Engineer: The target is a CUB domain of the Drosophila melanogaster cubilin homolog: CDEKISLNGSSRYVYSKFNNAGGYQNDLDCQIVFRVNPDQQISVEFSNFHVQDTDGCRSDYVELRDGGGTFADIIGRFCGQNQPPTLRTTRHTLYMRFVTDNKVTDTGFQVTINAI

The starting nanobody, numbered sequentially rather than by an antibody scheme, is: EVQLVESGGGQVETGGSLRLSCQASGSVSSIYAMAWFRQRPGKEREFVATIYIRKPYETYGSSVKGRFTISRDNAKSTVYLQMNSLKPEDTAVYYCYALLNLSQSWGQGTQVTVSS

In silico complex, binder last:
Amino acid sequence: CDEKISLNGSSRYVYSKFNNAGGYQNDLDCQIVFRVNPDQQISVEFSNFHVQDTDGCRSDYVELRDGGGTFADIIGRFCGQNQPPTLRTTRHTLYMRFVTDNKVTDTGFQVTINAI
Amino acid sequence: EVQLVESGGGQVETGGSLRLSCQASGSVSSIYAMAWFRQRPGKEREFVATIYIRKPYETYGSSVKGRFTISRDNAKSTVYLQMNSLKPEDTAVYYCYALLNLSQSWGQGTQVTVSS
């Protein structure tokens, strides 16, 4: 499940697809690219972050990259019950990958994207 | 591998100020960003502030913006959290956090208590 989301002049966008009280789906490999205006950067804020931690994020994780694809510099890889810190890109695109396995899930996360 | 040691916690009256310190050791050149989180009684750990080690960016949680300031001294491998205008709601264990590309490190925490 791949998405490209442009804020189109809005300063704020809330992405909630994986925020699910009944648990996120198994066997996901979803890649989402957020885009703001070329003269802007992106602030990334997580909330309600509950992603299964198996062997240090080996199975379920959220990966962020500073740019628009898999070639971009990695910002970090996150799982568990502690939300990632609010982070900022140097570019006008943010790559987010959500990977899940075929086992236990959790309630997921919401991410708020701010153009700055 | 990075080790983090917090200091500067204690008791202070409402309206007062405290400055927390976090000294990093080990592979400190690998640190991309440092952050503060806090855990209030009966609550989940929540984001407070992020500072980038090699870039002039900081981010703040909404509940502390305007009152707390994160700063760094790269020569001492130390990050600071200046907490002003403290409220009873700021009572928490404060944790230092270091973000490396594929891993994170946490400090042991320091208690801050704000009395009425």

Analyst: All the structures and binding outcomes here are computed predictions, not measurements.

Engineer: Which direction does affinity move with the binder changes L99G+L100A+N101G?

Analyst: Far downward, as predicted. In the starting binder's CDR3, L99 rests against target F78 and L87, L100 grazes target I75, and N101 leans on target I74. With all three shortened, no reliable bound arrangement emerges. Lost hydrophobic surface is a plausible cause, though this trial cannot separate the changes.

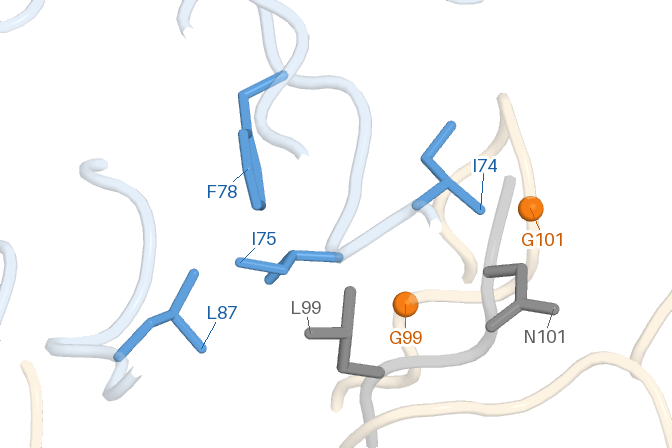
Binder changes N101G and L99G beside target I74, I75, F78 and L87, with old side chains gray, new ones orange and target residues blue. The close-ups each come from a single predicted structure, whose polar contacts are dashed; the text goes by what most predictions agree on, which may be fewer bonds.

Engineer: Any binding penalty from N101G alone?

Analyst: None; it's a predicted bonus, and this becomes the running best. Binder G101 gives up the contact with target I74 but forms a backbone-to-backbone hydrogen bond with target R77, perhaps because the loop settles differently without asparagine. Elsewhere, binder T59 loses its bond to the target T86 backbone. The previous loss now points to removing one or both leucines.

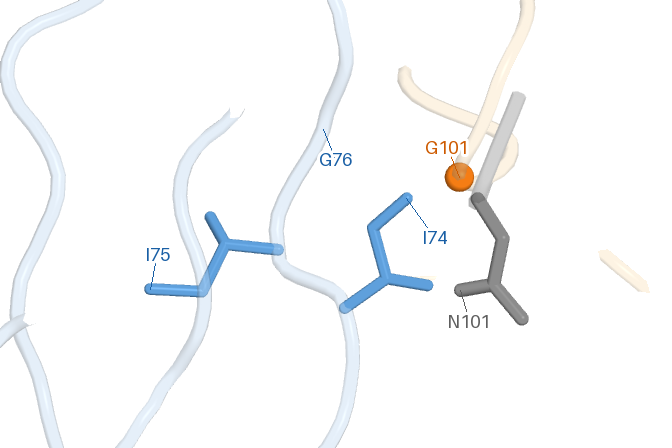
Binder change N101G beside target I74, I75 and G76.

Engineer: Is the G101H+L102M variant a stronger or weaker binder than the running best?

Analyst: Stronger in the prediction, so both changes carry forward. Binder H101 keeps the backbone bond with target R77, which therefore doesn't require glycine. It also lies against target I74 and I75 and hydrogen-bonds to their backbone, a setting suited to a flat ring with polar nitrogens. Binder M102 retains target R77 but loses I74. Histidine looks like the main contributor, though it isn't tested alone.

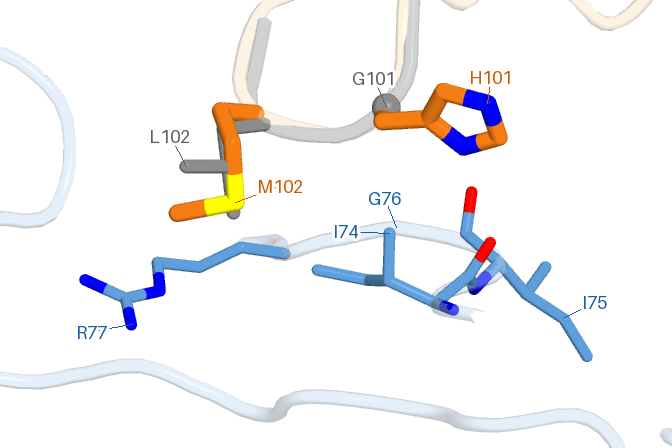
Binder changes G101H and L102M beside target I74, I75, G76 and R77.

Engineer: Does the nanobody bind worse after T50D+T59S+Q104F than the running best does?

Analyst: Yes, it is predicted to bind far worse. In CDR2, binder T50 hydrogen-bonds to the target T86 backbone, and binder T59 touches that same residue. In CDR3, binder Q104 bonds to the target R77 backbone and contacts target F78. The variant cannot be placed with confidence. Neither aspartate nor phenylalanine normally offers a side-chain hydrogen-bond donor, which may matter here.

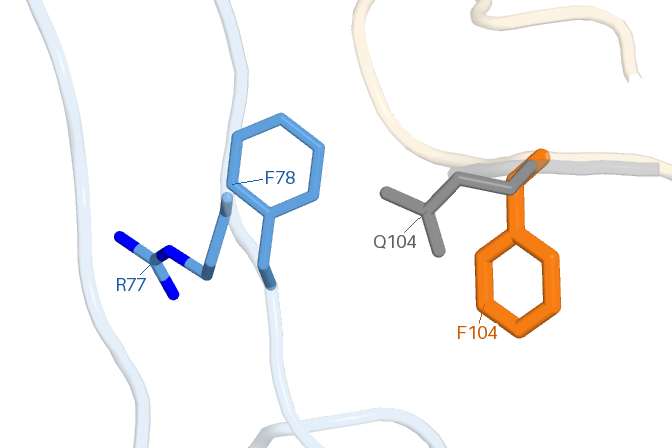
Binder change Q104F, overlaid on the earlier design's pose, beside target R77 and F78.

Engineer: Is Y57P an upgrade?

Analyst: No, a large predicted downgrade. Binder Y57, in CDR2, hydrogen-bonds to target Q41 and lies against target R88. With proline, the complex becomes uncertain. Proline removes both aromatic ring and hydroxyl, and may also distort the local backbone.

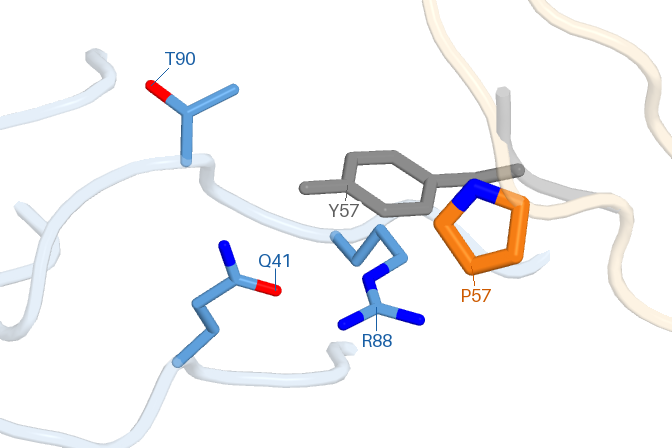
Binder change Y57P beside target Q41, R88 and T90.

Engineer: Which way does affinity move with A35V+Y52R+Q104D?

Analyst: Sharply downward in the prediction, with no dependable binding position. Binder A35, in CDR1, only brushes target P85, while binder Y52, in CDR2, covers target L87 and R88 and bonds to the R88 backbone. Arginine there might repel target R88, and binder D104 might lose glutamine's bond to target R77. Neither explanation is isolated.

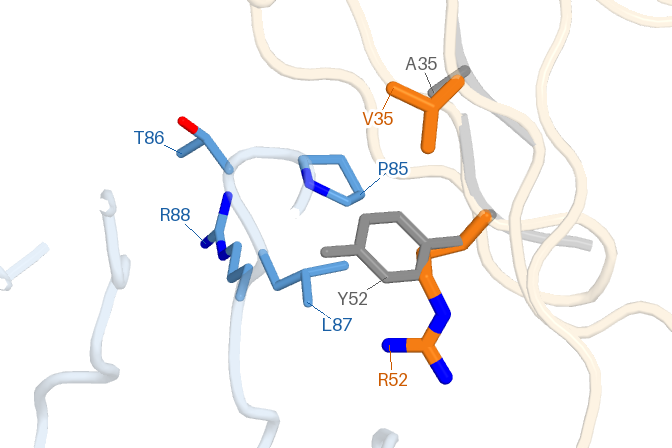
Binder changes Y52R and A35V, overlaid on the earlier design's pose, beside target P85, T86, L87 and R88.

Engineer: Any binding penalty from T50F?

Analyst: Yes, a heavy predicted penalty. The binder's small threonine hydrogen-bonds to the target T86 backbone, whereas the phenylalanine variant has no convincing fit. The ring cannot replace that bond and is probably too bulky so close to the target's main chain.

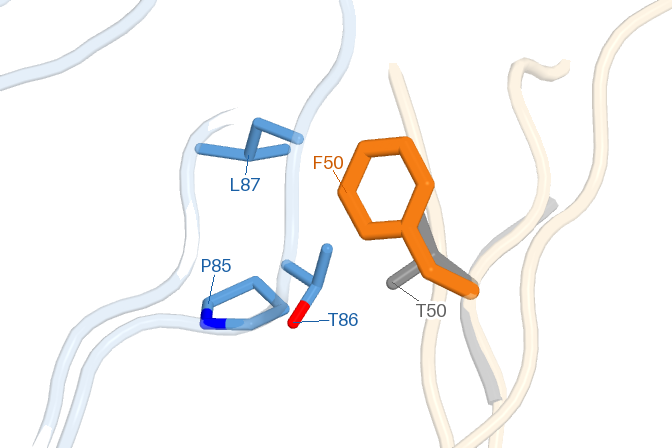
Binder change T50F, overlaid on the earlier design's pose, beside target P85, T86 and L87.

Engineer: Is the Y57R variant stronger or weaker than the running best?

Analyst: Much weaker, as modelled. Tyrosine's contacts with target Q41 and R88 give way to a complex too uncertain to interpret. Positive charge near target R88 may hurt, but since proline also fares badly, the missing aromatic ring is the simpler shared explanation.

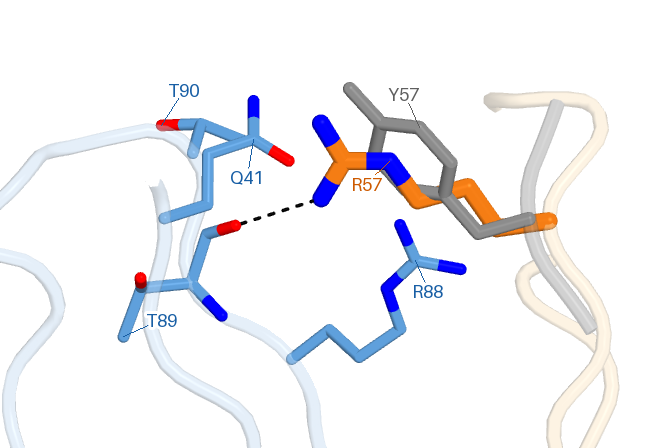
Binder change Y57R beside target Q41, R88, T89 and T90.

Engineer: Is it a worse binder after T50V+Y57R+Y97F?

Analyst: Yes, predicted binding is far worse, with no trustworthy placement. Valine removes the hydroxyl facing the target T86 backbone, and phenylalanine removes the hydroxyl of binder Y97, a CDR3 residue resting on target P85. Because Y57R alone already causes a large loss, this says little about the other two changes.

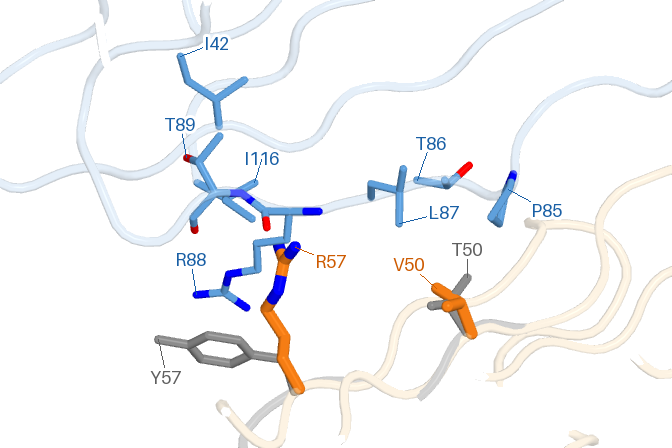
Binder changes T50V and Y57R, overlaid on the earlier design's pose, beside target residues including P85, T86, L87 and R88.

Engineer: Is Y52L+Y97A an upgrade?

Analyst: No, a steep computed downgrade. Two binder rings disappear, Y52 from target L87 and R88, and Y97 from target P85, and the variant finds no clear seat. Aromatic faces suit proline rings and arginine's flat end, so smaller aliphatic residues may cover this loop poorly. Either change could be responsible.

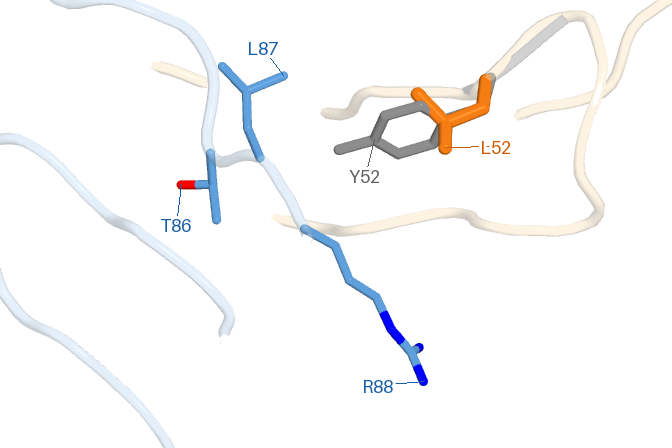
Binder change Y52L, overlaid on the earlier design's pose, beside target T86, L87 and R88.

Engineer: Which direction does affinity take with V28T+H101G?

Analyst: Downward, by prediction. Binder position 28, in CDR1, has no lasting target contact with either residue. Binder G101 keeps the backbone bond to target R77 but loses histidine's packing and hydrogen bonds at target I74 and I75. That probably explains the drop, even though binder M102 picks up contact with target I74.

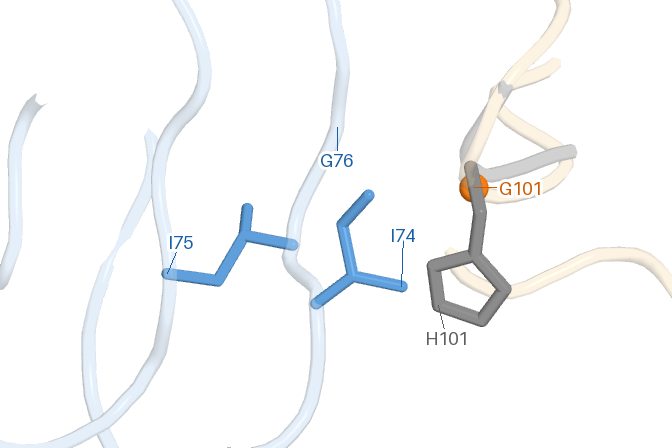
Binder change H101G beside target I74, I75 and G76.

Engineer: Any binding penalty from Y52F+K55L+M102L?

Analyst: None; it's a modelled bonus, and all three join the running best. Binder F52 still covers target L87 and R88 without tyrosine's hydrogen bond, so the hydroxyl appears dispensable here. Binder L55, in CDR2, contacts target T90 as lysine does, while removing a positive charge from the vicinity of target R88. Binder L102 touches target I74 as well as R77, and binder T59 regains its bond to the target T86 backbone. Any of these could contribute.

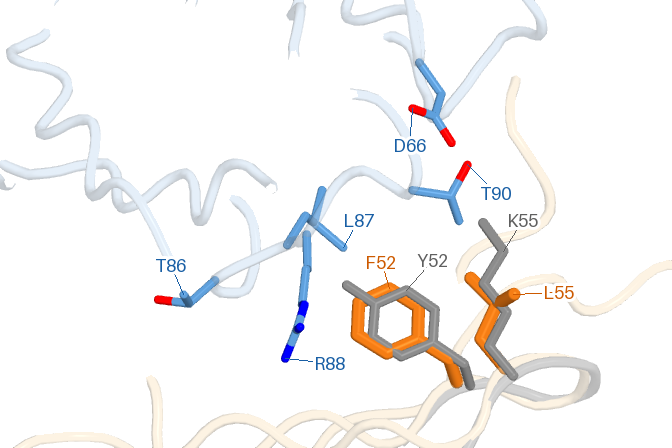
Binder changes Y52F and K55L beside target D66, T86, L87, R88 and T90.

Engineer: Is the H101G+S103R variant a stronger or weaker binder than the running best?

Analyst: Weaker, the prediction says. Neither serine nor arginine at binder position 103, in CDR3, engages the target consistently. Glycine again keeps only the backbone bond to target R77. Binder L99 now reaches target I75, but apparently doesn't replace histidine's hold on target I74 and I75.

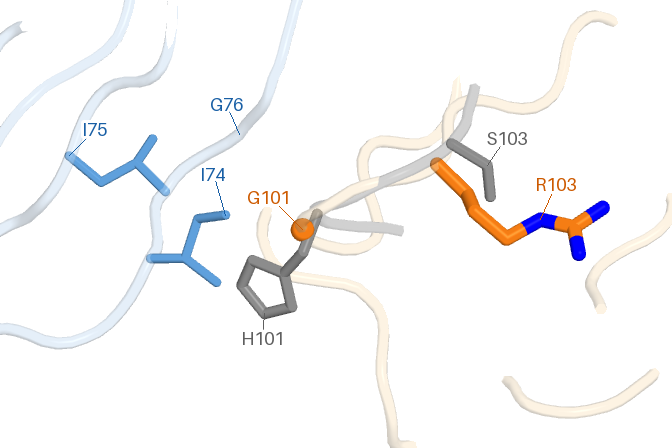
Binder changes H101G and S103R beside target I74, I75 and G76.

Engineer: Does it bind worse after L102I?

Analyst: No, it is expected to bind about the same, and leucine stays. Binder L102 sits against target I74 and R77, whereas isoleucine only skims them. Close packing at this CDR3 position therefore seems to contribute little.

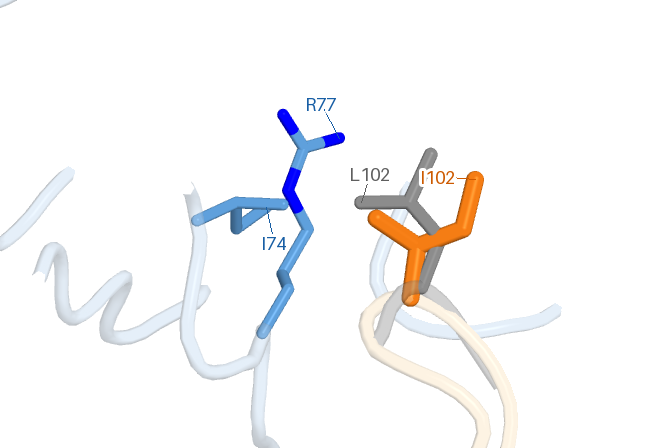
Binder change L102I beside target I74 and R77.

Engineer: Is Y32F+H101G an upgrade?

Analyst: No, a large modelled downgrade. Binder Y32, in CDR1, lightly touches target I75 and R88, while phenylalanine brushes only I75. Binder G101 again forfeits histidine's contacts with target I74 and I75. The drop exceeds those of the earlier H101G trials, so tyrosine's hydroxyl may matter, though its faint contacts don't show why.

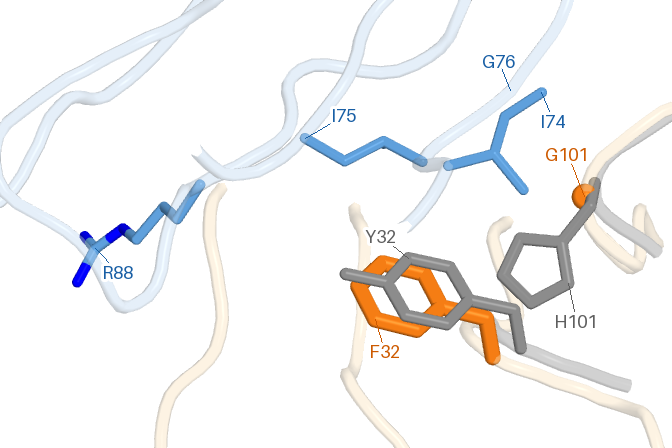
Binder changes H101G and Y32F beside target I74, I75, G76 and R88.

Engineer: Which direction does affinity move with Y57I?

Analyst: Steeply downward, as computed. In this running best, binder Y57 contacts target R88 without the earlier bond to target Q41. Isoleucine also contacts target R88, and binder A35 gains packing against target P85, so the contacts don't explain the loss. Taken with proline and arginine, it suggests that tyrosine's broad, flat ring matters.

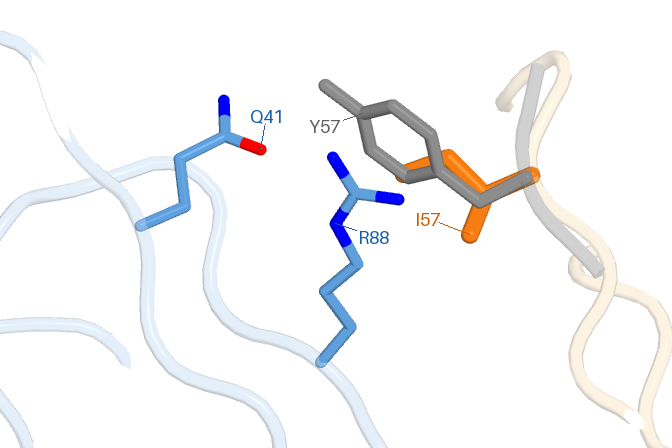
Binder change Y57I beside target Q41 and R88.

Engineer: Any binding penalty from L100Q+H101G?

Analyst: Yes, a severe predicted penalty. Binder position 100 has no consistent target contact as leucine or glutamine. Binder G101 now only skims target I74 through R77, losing even the backbone bond to R77. New contacts from binder Y32, L99 and Q104, to target R88, I75 and F78 respectively, don't compensate. Binder L100 may help shape CDR3, though it is never changed alone.

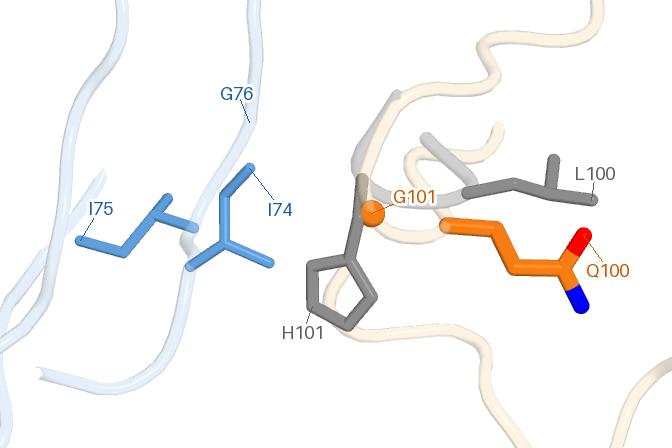
Binder changes H101G and L100Q beside target I74, I75 and G76.

Engineer: Which design is best overall?

Analyst: The one carrying Y52F+K55L+N101H relative to the start. It is predicted to bind far better than the starting nanobody, with a confidently modelled interface. Its sequence is: EVQLVESGGGQVETGGSLRLSCQASGSVSSIYAMAWFRQRPGKEREFVATIFIRLPYETYGSSVKGRFTISRDNAKSTVYLQMNSLKPEDTAVYYCYALLHLSQSWGQGTQVTVSS

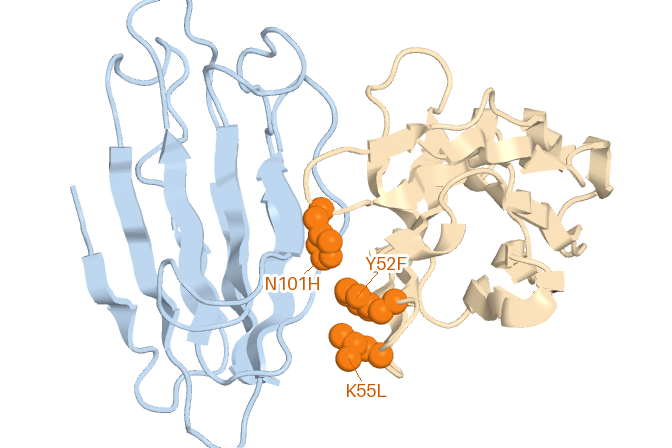
The final complex, with the target pale blue, the binder pale orange and the side chains changed by Y52F+K55L+N101H as orange spheres.

Engineer: What does this target want from a binder?

Analyst: The predictions favor holding two stretches of the target. Along target P85 to T90, they favor aromatic rings at binder 52, 57 and probably 97, a small hydrogen-bond donor such as threonine at binder 50, and possibly leucine over lysine at binder 55. Binder T59 and framework F37, F47 and W106 add contacts on or just before that stretch.

Along target I74 to F78, they favor histidine at binder 101, which both packs and bonds to the backbone. Binder L99, L100, Q104 and Y32 look worth keeping, on evidence from combined changes only, while binder 102 tolerates leucine, isoleucine or methionine. The predictions argue against a bulky ring at binder 50, non-aromatic replacements at 57 and probably 52, and trimming H101 to glycine.